Engineer: The target is the transcriptional regulator MraZ from a Clostridiales bacterium: MADLELTNGMQDAAAPVMPDMTGLSDEDRALIEKYSHTFTGTFAHTLDSKGRMVIPLAFRDMLGKTFTVAPEFDFKSIAVYPELAYVHMRESHDKALQETGNPERKKYLQWLDAYTFRAQECDGQGRVLLPARLRQIILGEDKDVDIMGAGDHLRIAVRVKCEDQLMDFIANIDSVLANM

The starting design is a 75-residue minibinder: MTPEEQRAAIFREFMRSVRAAAAEPDPKQRRADFDEVTDEAFELGDKLGEIGGRPGEELYERMHQINAEPRYAAR

The predicted pose of the binder on its target:
Amino acid sequence: MADLELTNGMQDAAAPVMPDMTGLSDEDRALIEKYSHTFTGTFAHTLDSKGRMVIPLAFRDMLGKTFTVAPEFDFKSIAVYPELAYVHMRESHDKALQETGNPERKKYLQWLDAYTFRAQECDGQGRVLLPARLRQIILGEDKDVDIMGAGDHLRIAVRVKCEDQLMDFIANIDSVLANM
Amino acid sequence: MTPEEQRAAIFREFMRSVRAAAAEPDPKQRRADFDEVTDEAFELGDKLGEIGGRPGEELYERMHQINAEPRYAAR
Repeated sequence: MADLELTNGMQDAAAPVMPDMTGLSDEDRALIEKYSHTFTGTFAHTLDSKGRMVIPLAFRDMLGKTFTVAPEFDFKSIAVYPELAYVHMRESHDKALQETGNPERKKYLQWLDAYTFRAQECDGQGRVLLPARLRQIILGEDKDVDIMGAGDHLRIAVRVKCEDQLMDFIANIDSVLANM
Repeated sequence: MTPEEQRAAIFREFMRSVRAAAAEPDPKQRRADFDEVTDEAFELGDKLGEIGGRPGEELYERMHQINAEPRYAAR
């Protein structure tokens, strides 16, 4: 309880800073810039009763002004894509469908598109309202979530399910490493 | 009041709500009280926006830390 008091010294949230680029080769600069747009990390978050969540400040510029909220590939978590990442992901499905004509991919894309919500924005406090139908299907009544970097997008899932998934992954890590 | 003083008052209001919720001895009621603190934090974020301040990142980060703390989770 003693550590619950806050000072009145609220600080401006620090924007992400690029590393010091002095003395780096062109190849090293290009690598740093490439990975400066990679979403990494896991953050415990809680939705309010309306289904809003705060997007971590570190990720807001990377998402851009508008972004897409959609199911992850298995519909067990919510994905938040920068618009360019979304169109790349969606185009890869169209290319695969054109190459194979797979009727299961066609059916999958019909459901994926039906639950994809484009042109989403944060409000002035960095909050987004997650689409209600997507919350109902994927989060249920749980308000405790993890928001995780997933490379080119963010992933949102029920916290206890994320913990279970991580433990399952660790339990099978030797098999994963053998197949890399 | 200056914007800095207004922000400090918002933090004190938030922390009063946290302390009241933390003082609840029944775990189920304490979790419900913290759900209300979460909604209140979002309302206080609206007040931060009204004074022309930055997003309430420090307020929300503190809220998320508290909500993740095992002693306040009912589960």

Where does it sit?

Analyst: Its second and third helices lie against the target's strands and neighbouring loops. Binder Phe42 rests on target Asp48, Arg52, Val54 and Arg127, and binder Tyr60 and His64 also meet that valine. Binder Asp35 and Asp46 form salt bridges with target Lys143 and Arg127, respectively. These structures and all effects on binding are computed estimates, presumably sensible but unmeasured.

Engineer: With that design as the baseline, what does H64A do?

Analyst: It is predicted to bind worse. The histidine in helix 3 covers target His45, Thr46 and Val54, whereas alanine reaches only His45. Binder Tyr60 also loses target Gln125. A methyl group seems too small for this strand surface.

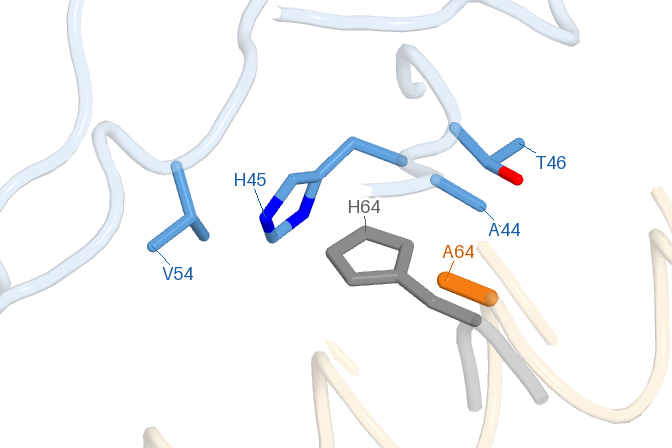
H64A beside target Ala44, His45, Thr46 and Val54, with the old side chain gray, the new one orange and target residues blue. These views use one predicted model apiece and draw its polar contacts as dashes; some don't hold up in repeat predictions, and the text doesn't count them.

Engineer: What about L48S, in helix 2?

Analyst: The calculation strongly disfavors it. The leucine has no stable target contact, yet with serine the binder cannot be placed reliably. A small polar residue may undermine the binder's own packing.

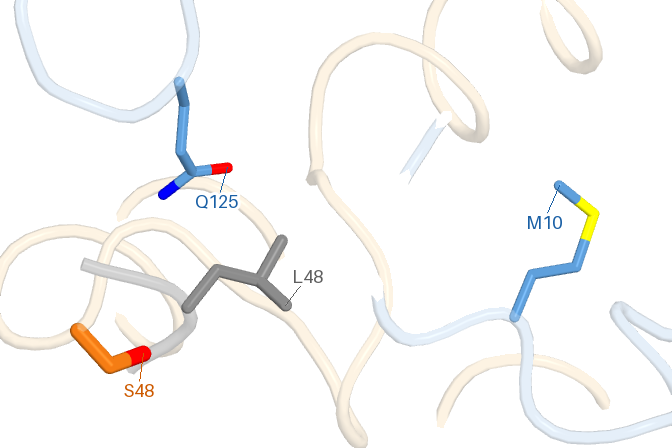
L48S with target Met10 and Gln125.

Engineer: And K47E, next door?

Analyst: It is predicted to bind better and joins the baseline. Neither lysine nor glutamate touches the target consistently, so contacts do not explain the gain. The charge reversal might act at longer range or within the binder.

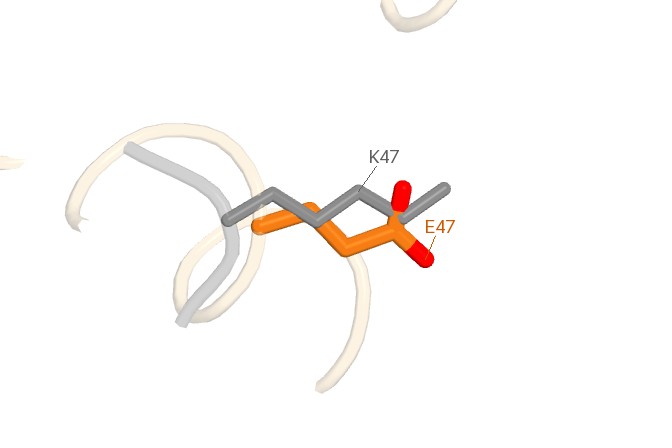
K47E, with no target residue near enough to draw.

Engineer: How does Q65Y fare on that baseline?

Analyst: The modelled interaction gets much weaker. Neither residue at this helix 3 position engages the target steadily. Elsewhere, binder His64 loses target Val54, while binder Phe42 gains target Met53 and binder Glu43 forms salt bridges with target Lys50 and Arg52. Added contacts evidently need not mean improvement.

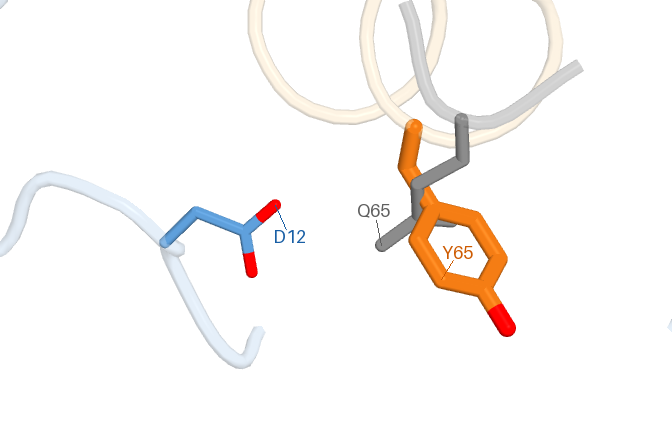
Q65Y with target Asp12.

Engineer: What happens with R12E, in helix 1?

Analyst: It is predicted to be very damaging. The binder shifts on the target, although neither side chain makes a lasting contact there. The cause is unclear, but it may involve the binder's internal charge balance.

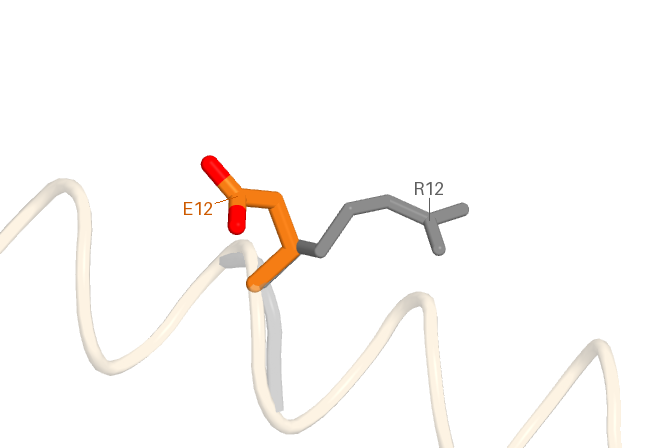
R12E, with the old binder overlaid on the new pose and no target residue in drawing range.

Engineer: And H64A, now with K47E present?

Analyst: It is predicted to bind far worse. Packing against target His45, Thr46 and Val54 gives way to a glancing touch on Ala44. The binder moves, with its Phe42 gaining target Met53 and its Glu57 packing against target Arg60. Both backgrounds suggest that the histidine's bulk is useful.

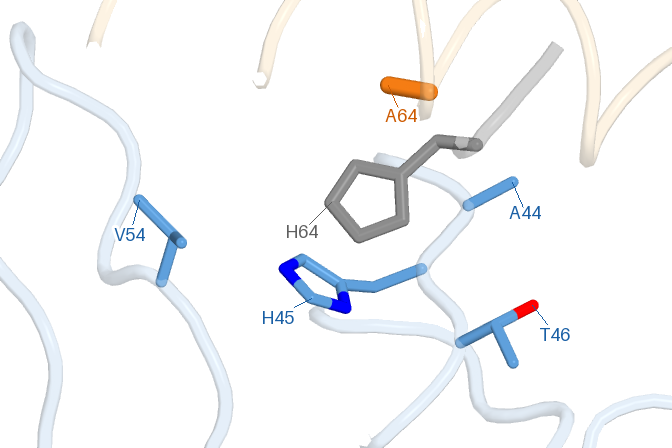
H64A with target Ala44, His45, Thr46 and Val54.

Engineer: What does P55L do?

Analyst: It is heavily disfavored by the calculation. Proline sits against target Gln125, and the leucine variant has no dependable placement. Near the start of helix 3, the compact, rigid ring may set a geometry that leucine cannot keep.

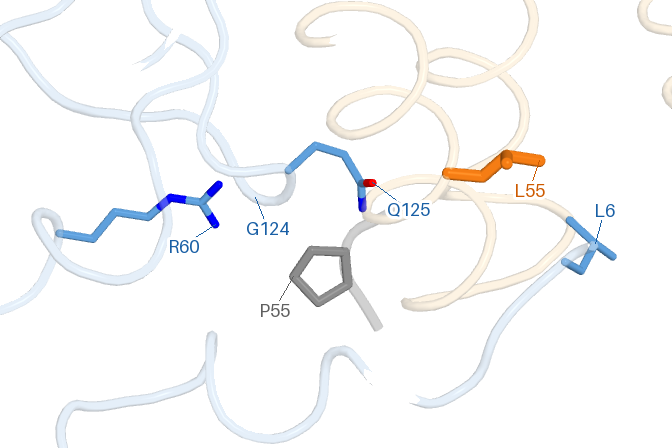
P55L overlaid on the earlier pose, with target Leu6, Arg60, Gly124 and Gln125.

Engineer: How about D46E, in helix 2?

Analyst: Predicted binding is much worse. Aspartate forms a salt bridge with target Arg127, but with glutamate the binder's whole position becomes uncertain. Since the charge is unchanged, the extra methylene probably spoils the local geometry.

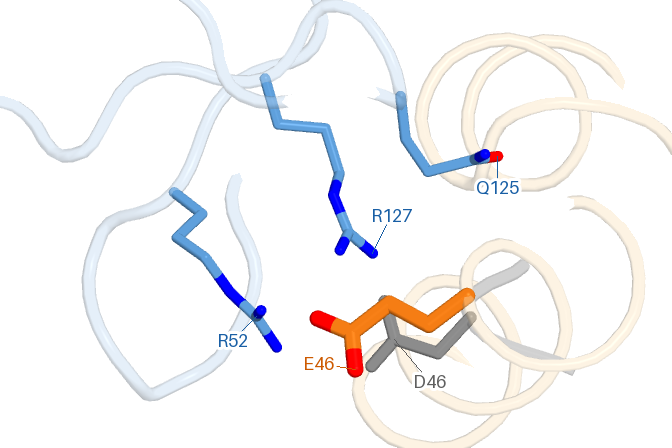
D46E overlaid on the earlier pose, with target Arg52, Gln125 and Arg127.

Engineer: What comes of R62M, in helix 3?

Analyst: The modelled interaction is about as strong, and the baseline stays. Arginine hydrogen-bonds to the backbone of target Glu5, while methionine finds no regular partner. That bond appears dispensable.

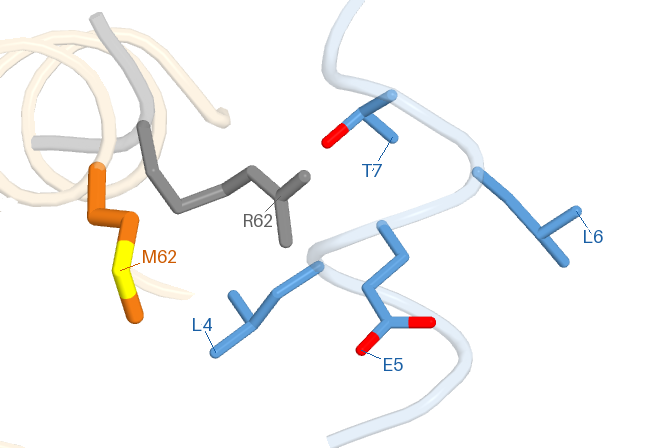
R62M with target Leu4, Glu5, Leu6 and Thr7.

Engineer: And P70A, further along that helix?

Analyst: It is predicted to bind far better, so the baseline becomes K47E/P70A. Neither residue holds a target contact, but the binder settles differently. Its Thr38, Phe42 and Glu61 gain packing against target Thr46, Met53 and Pro56, respectively. Meanwhile binder Glu57 loses its salt bridge to target Arg60, binder Tyr60 its hydrogen bond to target Arg127, and binder His64 its contact with target Thr46. Proline lacks the amide hydrogen used in helical hydrogen bonding, so alanine plausibly allows a more regular helix.

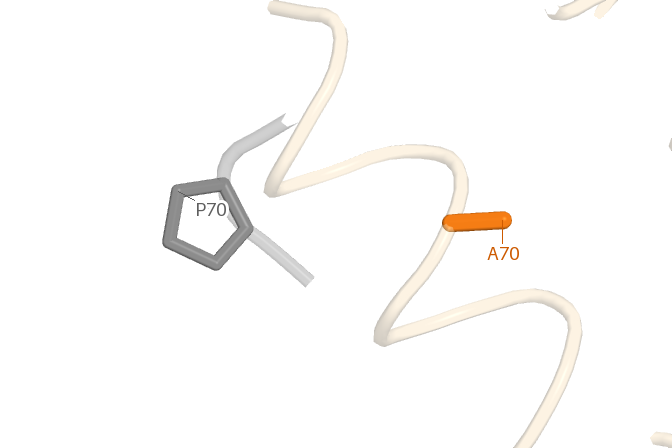
P70A, with the old binder overlaid on the new pose and no target residue close enough to show.

Engineer: What does Y60F do from there?

Analyst: It is predicted to be tolerated, with no clear gain, and is not kept. Both rings lie against target Val54 and Gln125, and phenylalanine also reaches Arg127. The hydroxyl seems unnecessary in this pose.

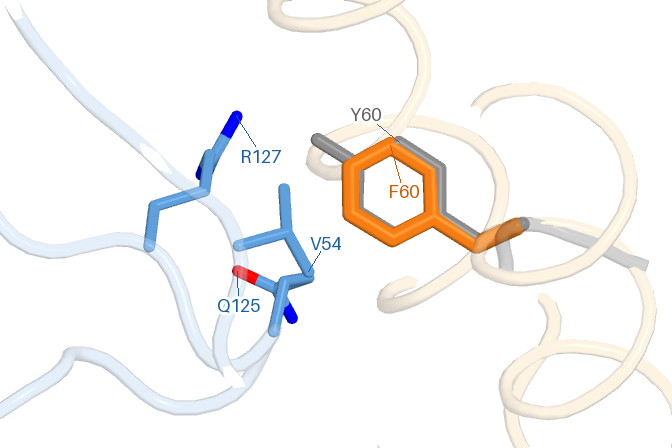
Y60F with target Val54, Gln125 and Arg127.

Engineer: And R54K, early in helix 3?

Analyst: Predicted binding hardly changes, so arginine stays. It only grazes target Ala15 and Leu57, and lysine makes no persistent contact, so there is apparently little to lose.

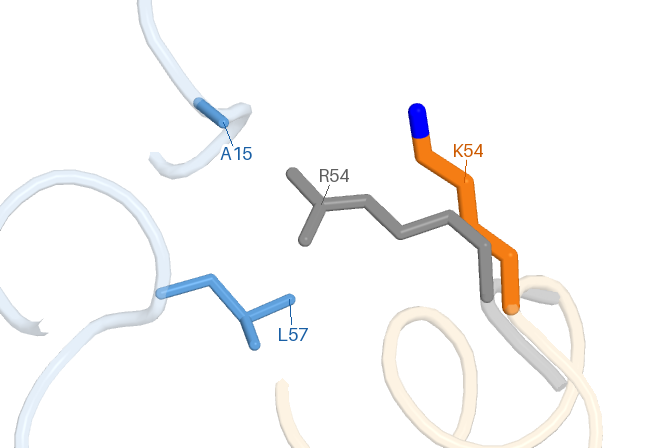
R54K with target Ala15 and Leu57.

Engineer: How does the round with A68V go?

Analyst: The modelled interaction gets weaker. Both residues pack from helix 3 against target Ala44 and His45. However, binder Tyr72 loses target Asp144 and Glu163, binder Glu61 loses target Pro56, and binder Glu43 approaches the like-charged target Asp48. New packing of binder Phe42 on target Leu47 and binder Arg71 on target Asp144 does not appear to compensate. Branched valine may fit this spot, or the helix, less well.

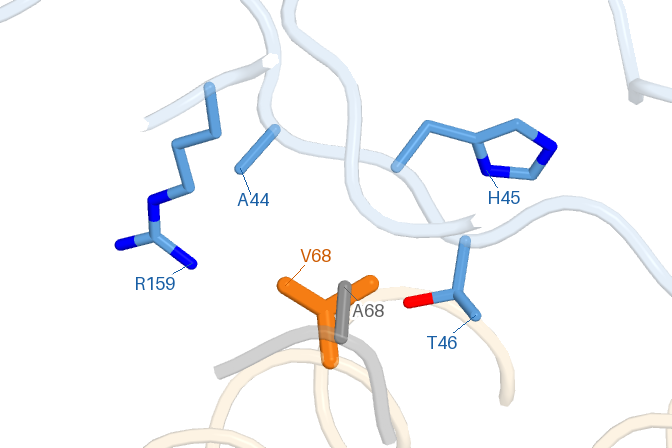
A68V with target Ala44, His45, Thr46 and Arg159.

Engineer: What about A68E at the same position?

Analyst: The calculation disfavors it sharply. Glutamate keeps alanine's partners and adds packing and hydrogen bonds with target Thr46, plus a salt bridge to target Arg159. But the binder shifts, and despite other gains, its Glu69 loses that same arginine, while its Glu57 and Glu61 lose target Leu57 and Pro56, respectively. Together with valine, this suggests that extra bulk here disturbs the rest of the helix.

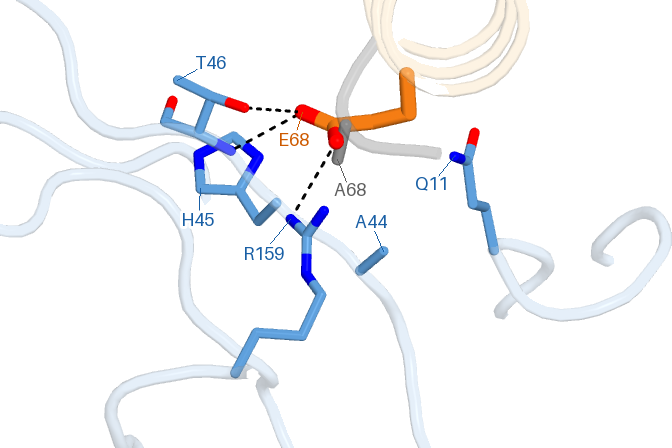
A68E with target Gln11, Ala44, His45, Thr46 and Arg159.

Engineer: What does F42Y do?

Analyst: It is predicted to bind about equally well, leaving the baseline unchanged. Tyrosine keeps phenylalanine's contacts, reaches target Leu47, and hydrogen-bonds to target His45 and the backbones of Thr46 and Arg52. The cost of burying a hydroxyl may offset those bonds, as may binder Glu43 nearing target Asp48.

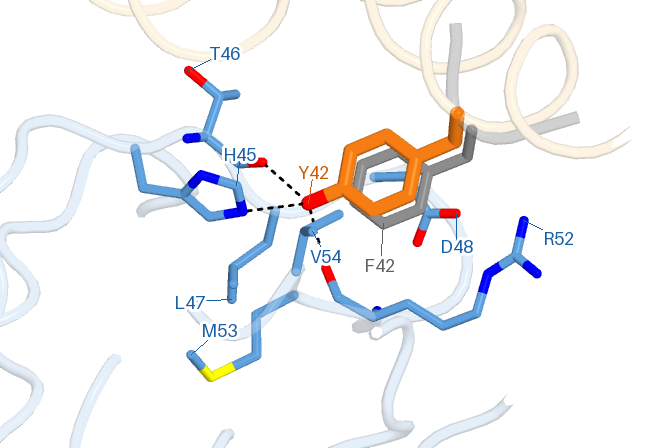
F42Y with target His45, Thr46, Leu47, Asp48, Arg52, Met53 and Val54.

Engineer: And I66L, in helix 3?

Analyst: The calculation is essentially indifferent, and isoleucine stays. Neither isomer has a sustained target contact. Binder Glu61 loses target Pro56 at no evident cost.

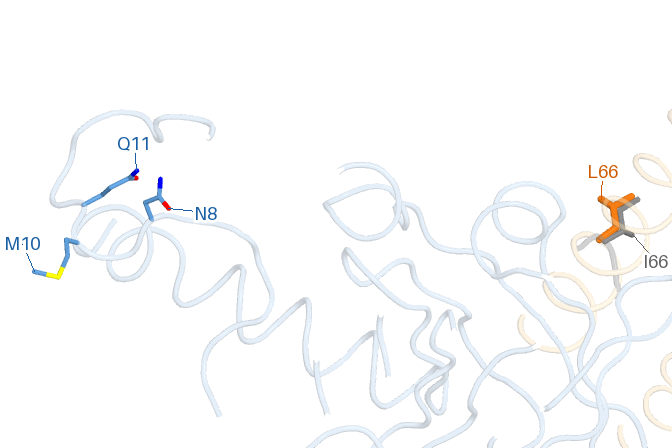
I66L with target Asn8, Met10 and Gln11.

Engineer: Which design comes out best overall?

Analyst: K47E/P70A, which has a confidently modelled interface and is predicted to bind far better than the start: MTPEEQRAAIFREFMRSVRAAAAEPDPKQRRADFDEVTDEAFELGDELGEIGGRPGEELYERMHQINAEARYAAR

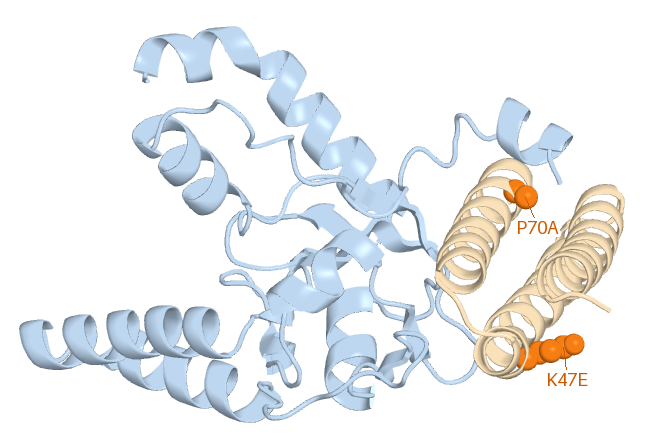
The whole final complex, with the target pale blue, the binder pale orange and the K47E/P70A side chains as orange spheres.

Engineer: So what does this target want from a binder?

Analyst: The predictions favor aromatic rings at binder positions 42 and 60 around target Val54, with phenylalanine or tyrosine acceptable at either. They prefer histidine to alanine at 64, a short aspartate at 46 facing target Arg127, proline at 55, and a small alanine at 68 against target Ala44 and His45.

Polar contacts complete the modelled interface, though no replacement tests them: binder Asp35, Asp39, Glu69, Arg71 and Tyr72 pair with target Lys143, Ser49, Arg159, Asp144 and Glu163, respectively.

Away from direct contact, the predictions favor glutamate at binder position 47 and alanine at 70, along with keeping Arg12, Leu48 and Gln65. They argue against lengthening the acid at 46, enlarging position 68 to gain contacts, or assuming that a residue is free to change because it does not touch the target.